Side-chain swaps in a minibinder against RidA

The target was the enamine deaminase RidA from Bacteroidota, a YjgF/YER057c/UK114 family protein that clears reactive enamine intermediates. The site comprised a helix, nearby strands and their adjoining loops. All structures and binding effects described here were computed, and none should be taken as an experimental finding.

Target sequence: MRKQFFLSVATLLSVASCVHAQSDKFSVQLINPPEVVQPNGYSQAAVIDLGVSKMVILSGQVPLNVKGELIGKDNFEQQAEQVFVNIQKMITAAGGKMSDIVKLSYFILDTKHLKTLRAVRDKYIDVQHPPASTLVQVSGLFRDDVLLEIEATAVINLPKH

Starting 63-residue binder: VEVFVIPAGELEAIKRRLLREIAREMPGATPEELEAELRRRHTIIMPFGGDDPNDPVVIIQRN

Predicted complex (target, then binder):
Amino acid sequence: MRKQFFLSVATLLSVASCVHAQSDKFSVQLINPPEVVQPNGYSQAAVIDLGVSKMVILSGQVPLNVKGELIGKDNFEQQAEQVFVNIQKMITAAGGKMSDIVKLSYFILDTKHLKTLRAVRDKYIDVQHPPASTLVQVSGLFRDDVLLEIEATAVINLPKH
Amino acid sequence: VEVFVIPAGELEAIKRRLLREIAREMPGATPEELEAELRRRHTIIMPFGGDDPNDPVVIIQRN
């Protein structure tokens, strides 16, 4: 009859030790929403829980549909449109909206398209509160028929409740 | 490697000058070939905002 009392004390001490070990880590989730092309060897986004908000870091989006087919061959405007649609799909899948974007990074082949890119962008972003922005003209992208790539970062405020 | 900083309002004029210089080096090149060579030699970095002609543009020229 005395063997049952000693088992209870050891179990309580083990539980207390486990609870203290995990108190200071952020949660990170790597996601691949089915609405965009499936990646190979990387994730489409990282979602970082910061407590009152979450941070969403996207892989660079390219003008591919969900089947991995190029949309807008030789057409910069159509390619830019598809890239912003893909960003919107990714942000929505993470539980945000396009106004939650805090940074856009653009990689393009030719700055002759800047006016067209601005016109497409302004349909998707909050032009009254524009995100941080960097554009680079590069000598090439991952395929010869891809004219642009855009990385986005968002911060999504979580409900208090 | 050479680095230039120019106002955004000057970018197209600078690109046209660079294309003329490349054309002198590549007689018989098509416009497409000249534009491809311009891309191979230059990286262009800028903020991308509301079309302010005073925004700084960085051009990195490679040999």

Below, residues numbered above 100 belong to the target and all others to the binder. In the starting model, the binder's second strand paired with the target's through backbone hydrogen bonds from I44 to Q137 and from M46 to L135, while I45 rested on V136. The following loop, including F48, lay against the target helix, and the binder's two helices approached L109 to T111. Each step was applied to the best design so far, called the reference, and compared with it.

Introducing D52N+R62H was predicted to leave affinity about the same. Neither loop position touched the target steadily before or after, which probably explained why removing their charges mattered little. The reference was unchanged.

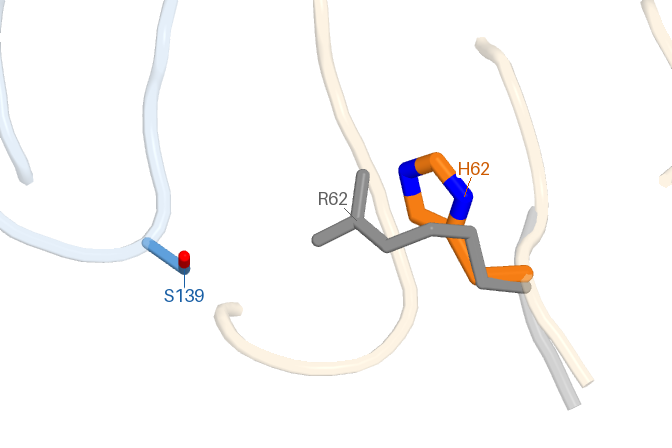
R62H near target S139, with the old side chain in gray, the new one in orange and target residues in blue. Only one of the repeated predictions is pictured each time, with dashes for its possible hydrogen bonds; some don't hold up in repeat predictions, and the text doesn't count them.

There was reason to expect that L11H+F48T made binding far weaker. In the first helix, H11 still lay against T111 and added a hydrogen bond to it. F48 had nestled among Y106, L114, L117, R118, R121 and L135, with backbone hydrogen bonds to R121 and S133, whereas T48 merely grazed S133. The neighboring loop rearranged too. A small polar residue seemed a poor substitute for the ring in this largely hydrophobic pocket, though its effect was not isolated. The pair was dropped.

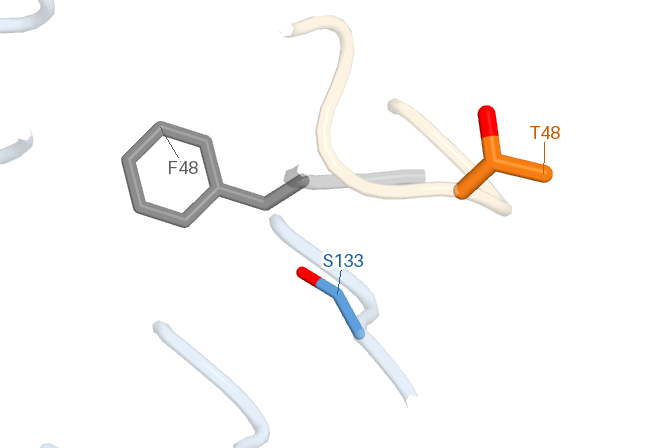
F48T beside target S133, with the old binder laid onto the new pose.

The K15R variant performed better than the reference in the prediction. In the first helix, K15 had formed a salt bridge with D110 and a hydrogen bond to T111. Arginine kept the bridge and traded the hydrogen bond for contact with K112, despite their like charges. R39 also gained contact with S139 and a hydrogen bond to its backbone. Arginine's longer reach may have improved the fit across this region, and the variant became the reference.

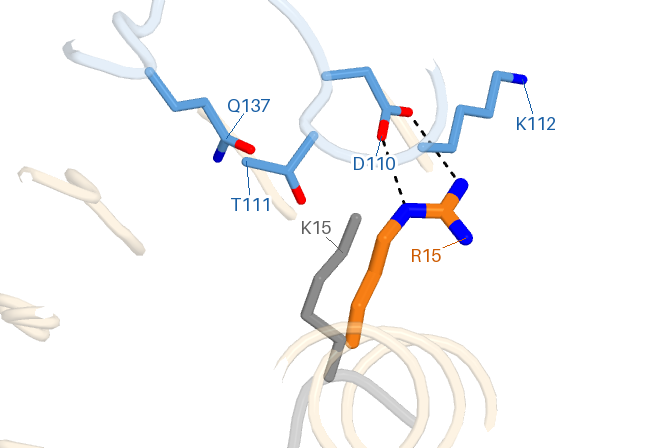
K15R with target D110, T111, K112 and Q137.

Following E35G, the complex showed essentially unchanged predicted binding. E35, in the second helix, had formed a salt bridge with K112 but sat near the like-charged D110. Glycine removed both the attraction and the repulsion, which may have cancelled out. The reference stayed.

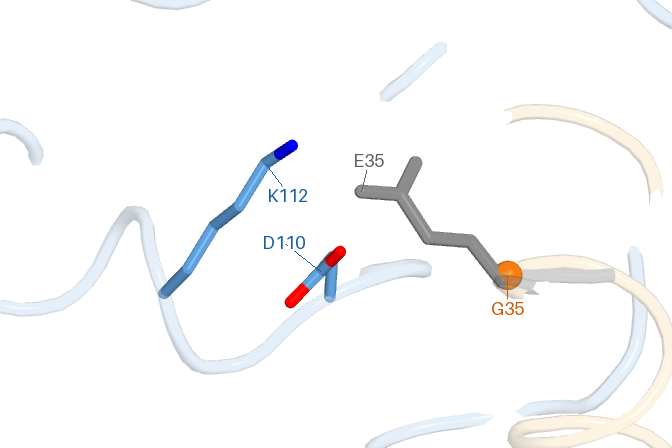
E35G with target D110 and K112.

Carrying I44W+F48L, the modelled complex appeared far less stable than the reference. No reliable pose emerged, so new contacts could not be assessed. Tryptophan may have crowded the strand where I44 had fitted against T111 and Q137, or leucine may have underfilled the F48 pocket. Neither swap was kept.

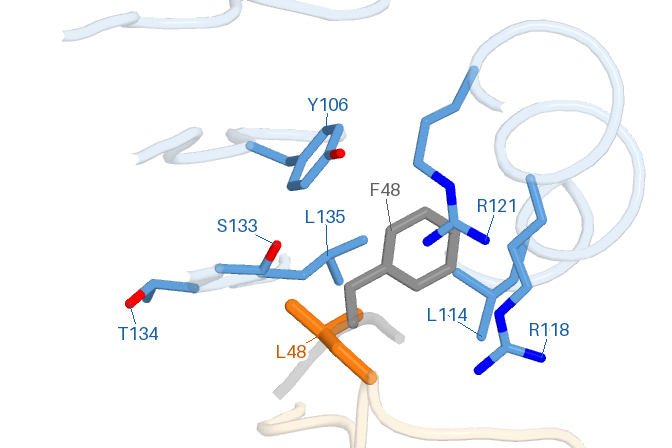
F48L with target Y106, L114, R118, R121, S133, T134 and L135.

For R15T, the model expected binding to fall. Threonine only brushed T111, giving up the salt bridge with D110 and the contact with K112. It was probably too short to span the gap from the first helix, and R15 was retained.

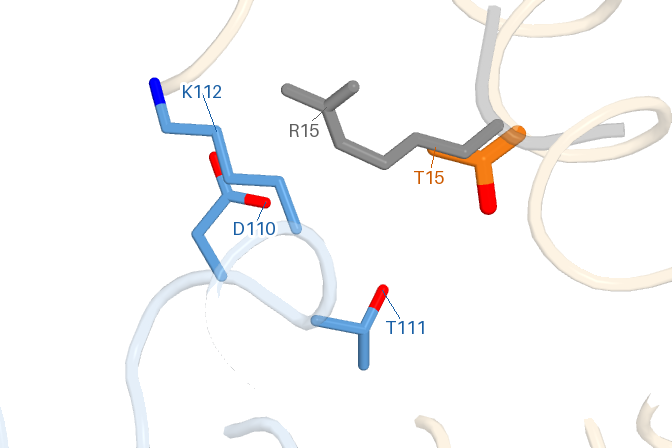
R15T with target D110, T111 and K112.

Introducing R39K sharply lowered predicted affinity. From the second helix, R39 had lain against L109 and S139 and hydrogen-bonded to the S139 backbone. Lysine instead formed a salt bridge with D110, while R15 and E35 lost their contacts with K112. Charge alone thus seemed insufficient, perhaps because arginine's flat guanidinium group offers more surface for packing and more hydrogen-bond donors. The swap was discarded.

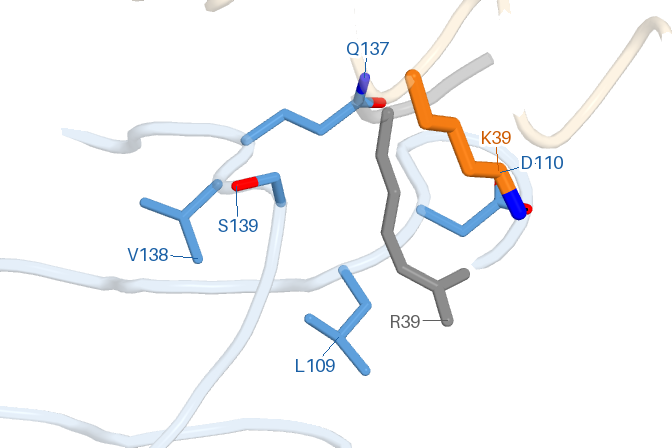
R39K with target L109, D110, Q137, V138 and S139.

E35Y+G49E was expected to make binding much weaker. Y35 lost the K112 salt bridge and made only glancing contacts. G49 had hydrogen-bonded to R118 and R121 through its backbone. E49 formed salt bridges with both and reached S133, T134 and L135, but F48 lost contact with Y106, L114 and L117. The new polar contacts plausibly came at the cost of unseating the ring, although the swaps were not separated. The reference stood.

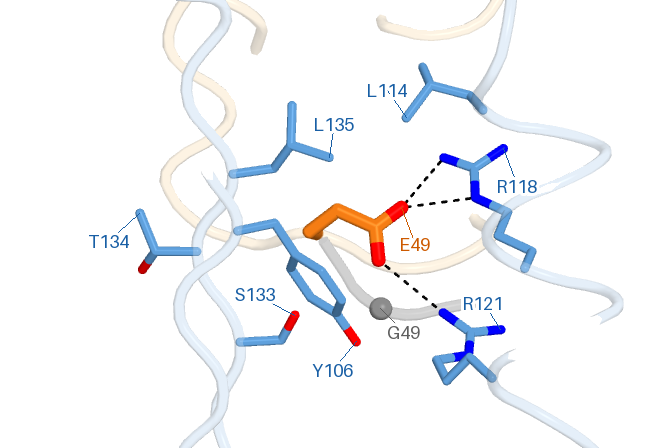
G49E with target Y106, L114, R118, R121 and S133 to L135, with the old binder laid onto the new pose.

The L11S+H42S variant was predicted to perform far worse than the reference. Serine lost the contact L11 had made with T111, while position 42, in the second strand, remained only marginally in touch with Q137. R15 lost both D110 and K112, and R39 formed a salt bridge with D110. The smaller side chains may have loosened the support that positioned these arginines. Both swaps were set aside.

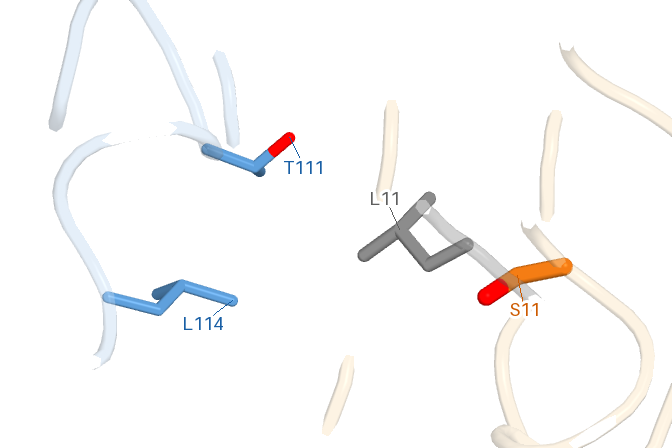
L11S with target T111 and L114.

Following H42F+G50D, the complex showed improved binding in the model. F42 gained a backbone hydrogen bond to Q137, although R39 lost its bond to S139. G50 had grazed R118, and D50 lightly touched both R118 and R121. An acidic loop residue might suit these arginines, but such modest changes did not clearly explain the gain. The pair entered the reference.

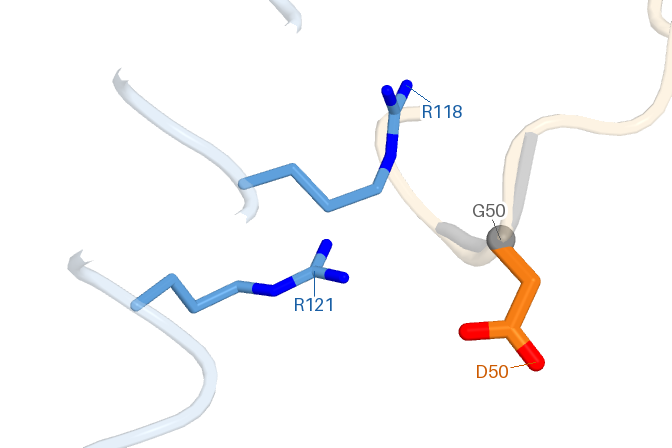
G50D with target R118 and R121.

Carrying E21R, the complex appeared about as stable as the reference in the prediction. This first-helix position made no lasting target contact with either charge, and the swap was not adopted.

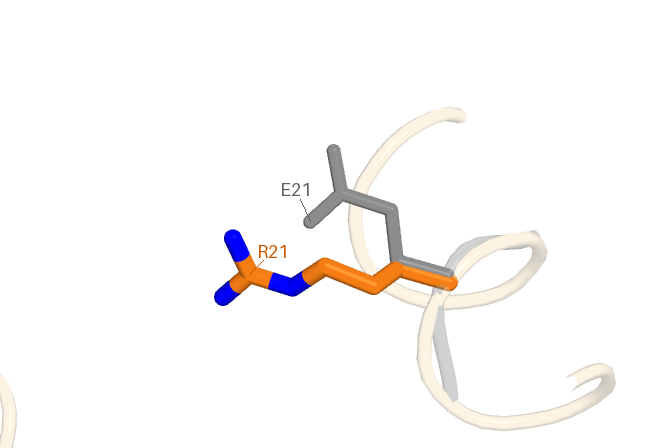
E21R, with no target residue close enough to be drawn.

For E35S+L38N, the model expected binding to rise. S35 replaced the mixed charge interactions of glutamate with a hydrogen bond to D110. Also in the second helix, N38 hydrogen-bonded to Q137, where leucine had made no steady contact. R39 added contact with Q137 and recovered its bond to S139, and D50 formed a salt bridge with R121. R15 lost its bridge to D110 but still lay against K112. Small, neutral polar groups seemed to suit this polar surface, and both swaps were carried forward.

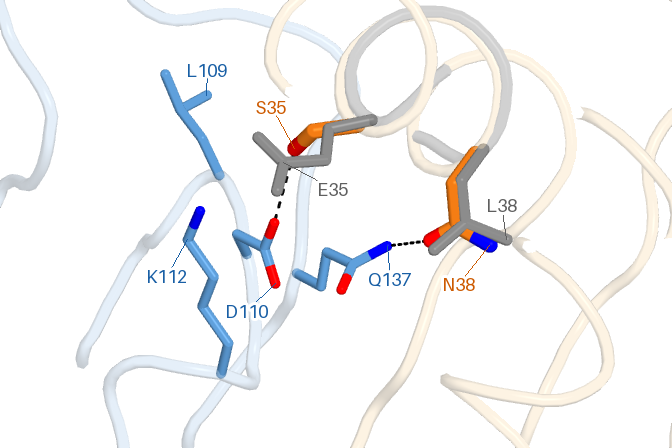
E35S+L38N with target L109, D110, K112 and Q137.

Introducing F48K+D50N greatly lowered predicted affinity. K48 left the pocket and only skimmed S133 and T134, and G49 lost its backbone bonds to R118 and R121. N50 exchanged the R121 salt bridge for a backbone bond to R118, while D51 bridged to R121. A positive charge was probably ill suited to a hydrophobic pocket edged by arginines, though D50N may have contributed. The reference was kept.

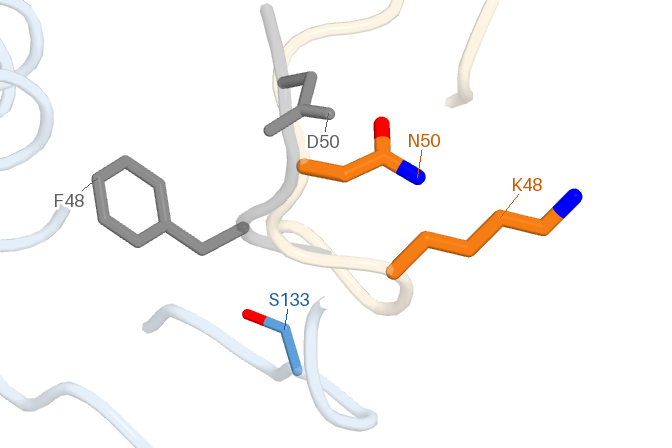
F48K+D50N beside target S133, with the old binder laid onto the new pose.

There was reason to expect far weaker binding with I44A+M46Y. The model found no dependable pose, leaving the cause uncertain. Alanine offered less surface to T111 and Q137, and rigid tyrosine may not have fitted where flexible M46 had lain against L114 and L135. Either could have disturbed the strand pairing, and neither was kept.

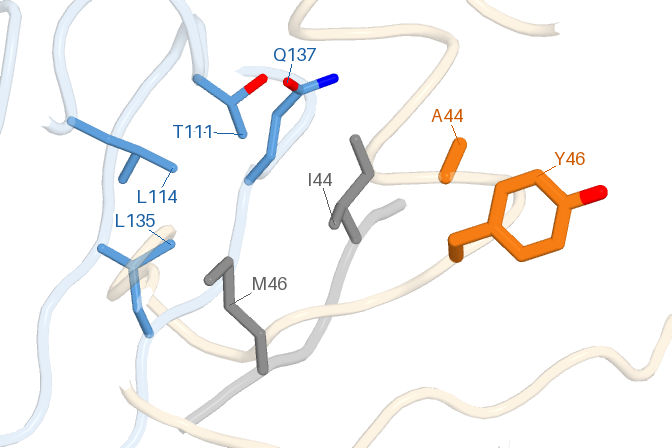
I44A+M46Y with target T111, L114, L135 and Q137, with the variant laid onto the earlier design's pose.

The R15K+N38L variant performed worse than the reference in the model. K15 regained its bonds to D110 and T111 in place of the K112 contact. Leucine could not hydrogen-bond to Q137, and the contacts of R39 and F42 with that residue also disappeared. Both reversions may have contributed, and both were dropped.

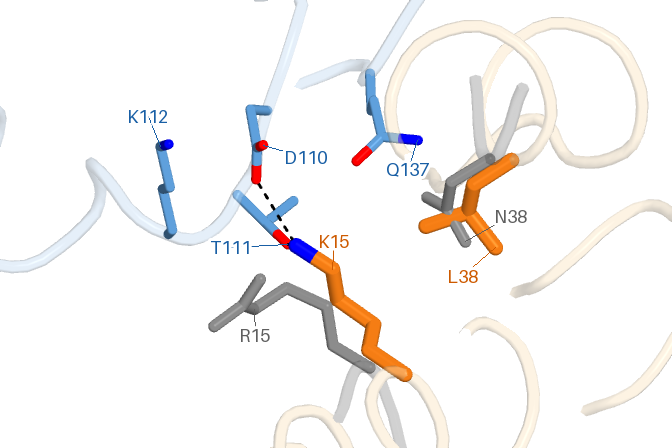
R15K+N38L with target D110, T111, K112 and Q137.

Following S35Y+F42H, predicted binding was about unchanged. Y35 lost the hydrogen bond to D110, and N38 and R39 let go of Q137, but R15 recovered its D110 salt bridge, perhaps compensating. H42 kept the backbone bond to Q137, which therefore did not require phenylalanine. The result also suggested that G49E had been the costlier partner of E35Y earlier. The reference remained.

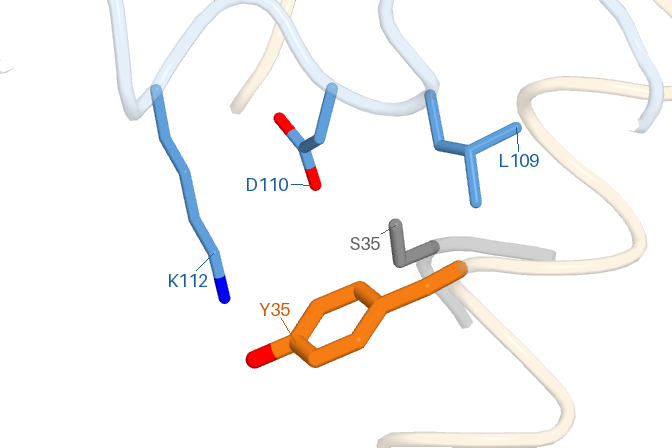
S35Y with target L109, D110 and K112.

Carrying N38Q+D51Q, the modelled complex appeared less stable than the reference. Q38 still hydrogen-bonded to Q137, although R39 lost contact with that residue. In the loop, Q51 lay against R118 as aspartate had, but could not form the salt bridge. Either the lost charge or the longer amide at position 38 could have been responsible. The pair was not adopted.

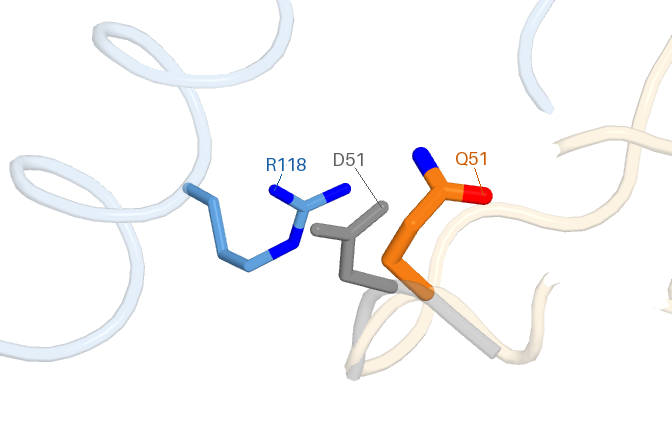
D51Q with target R118.

For R39W+P47S, the model expected binding to fall steeply, and no trustworthy pose was obtained. Tryptophan may have been unable to match the fit of R39 along L109, Q137, V138 and S139. P47 had scarcely touched S133, but its rigidity may have shaped the loop leading to F48. The reference was retained.

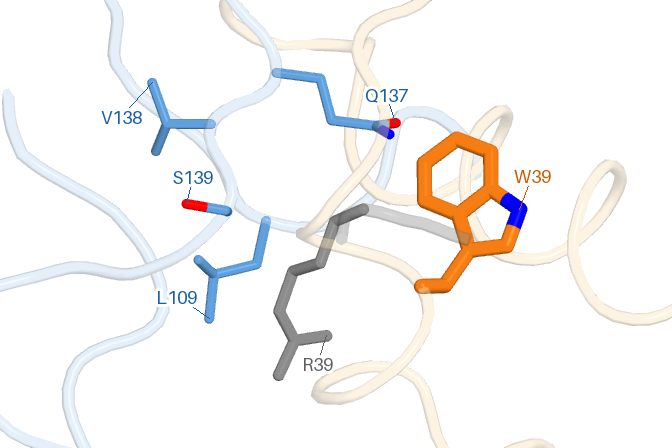
R39W with target L109, Q137, V138 and S139, with the variant laid onto the earlier design's pose.

The best design overall carried K15R+E35S+L38N+H42F+G50D. It was predicted to bind far better than the starting binder, with a confidently modelled interface.

Final sequence: VEVFVIPAGELEAIRRRLLREIAREMPGATPEELSAENRRRFTIIMPFGDDDPNDPVVIIQRN

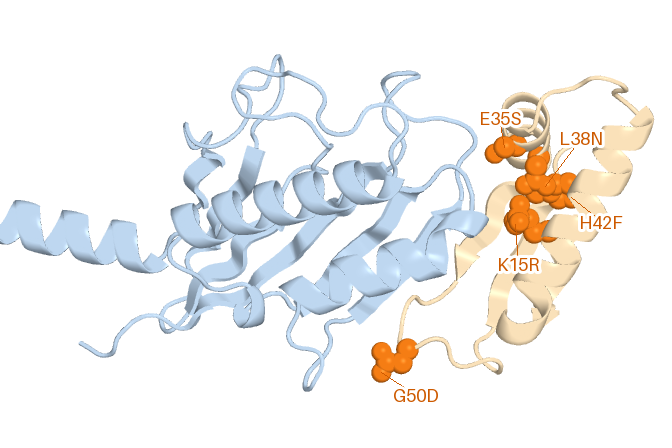
The whole final complex, with the target in pale blue, the binder in pale orange and side chains that differ from the start as orange spheres.

Taken together, the predictions favored a binder strand paired with target L135 and Q137, bearing the medium-sized hydrophobic side chains of I44 and M46, followed by the aromatic F48 in the pocket formed by Y106, L114, L117 and L135. Every variant that altered these three residues was predicted to bind far worse, although each carried two swaps. Beside R118 and R121, the preferred loop had glycine at 49 and acidic residues at 50 and 51.

On the binder's helices, single swaps supported arginine at 15, toward D110 and K112, and at 39, along L109 and S139. Paired swaps suggested keeping leucine at 11 against T111 and a short amide at 38 for Q137. Position 35 was tolerant, position 42 accepted phenylalanine or histidine, and swaps at 21, 52 and 62 made little difference. The predictions argued against small or charged residues at 48, large size changes along the paired strand, and new salt bridges gained at the expense of existing packing.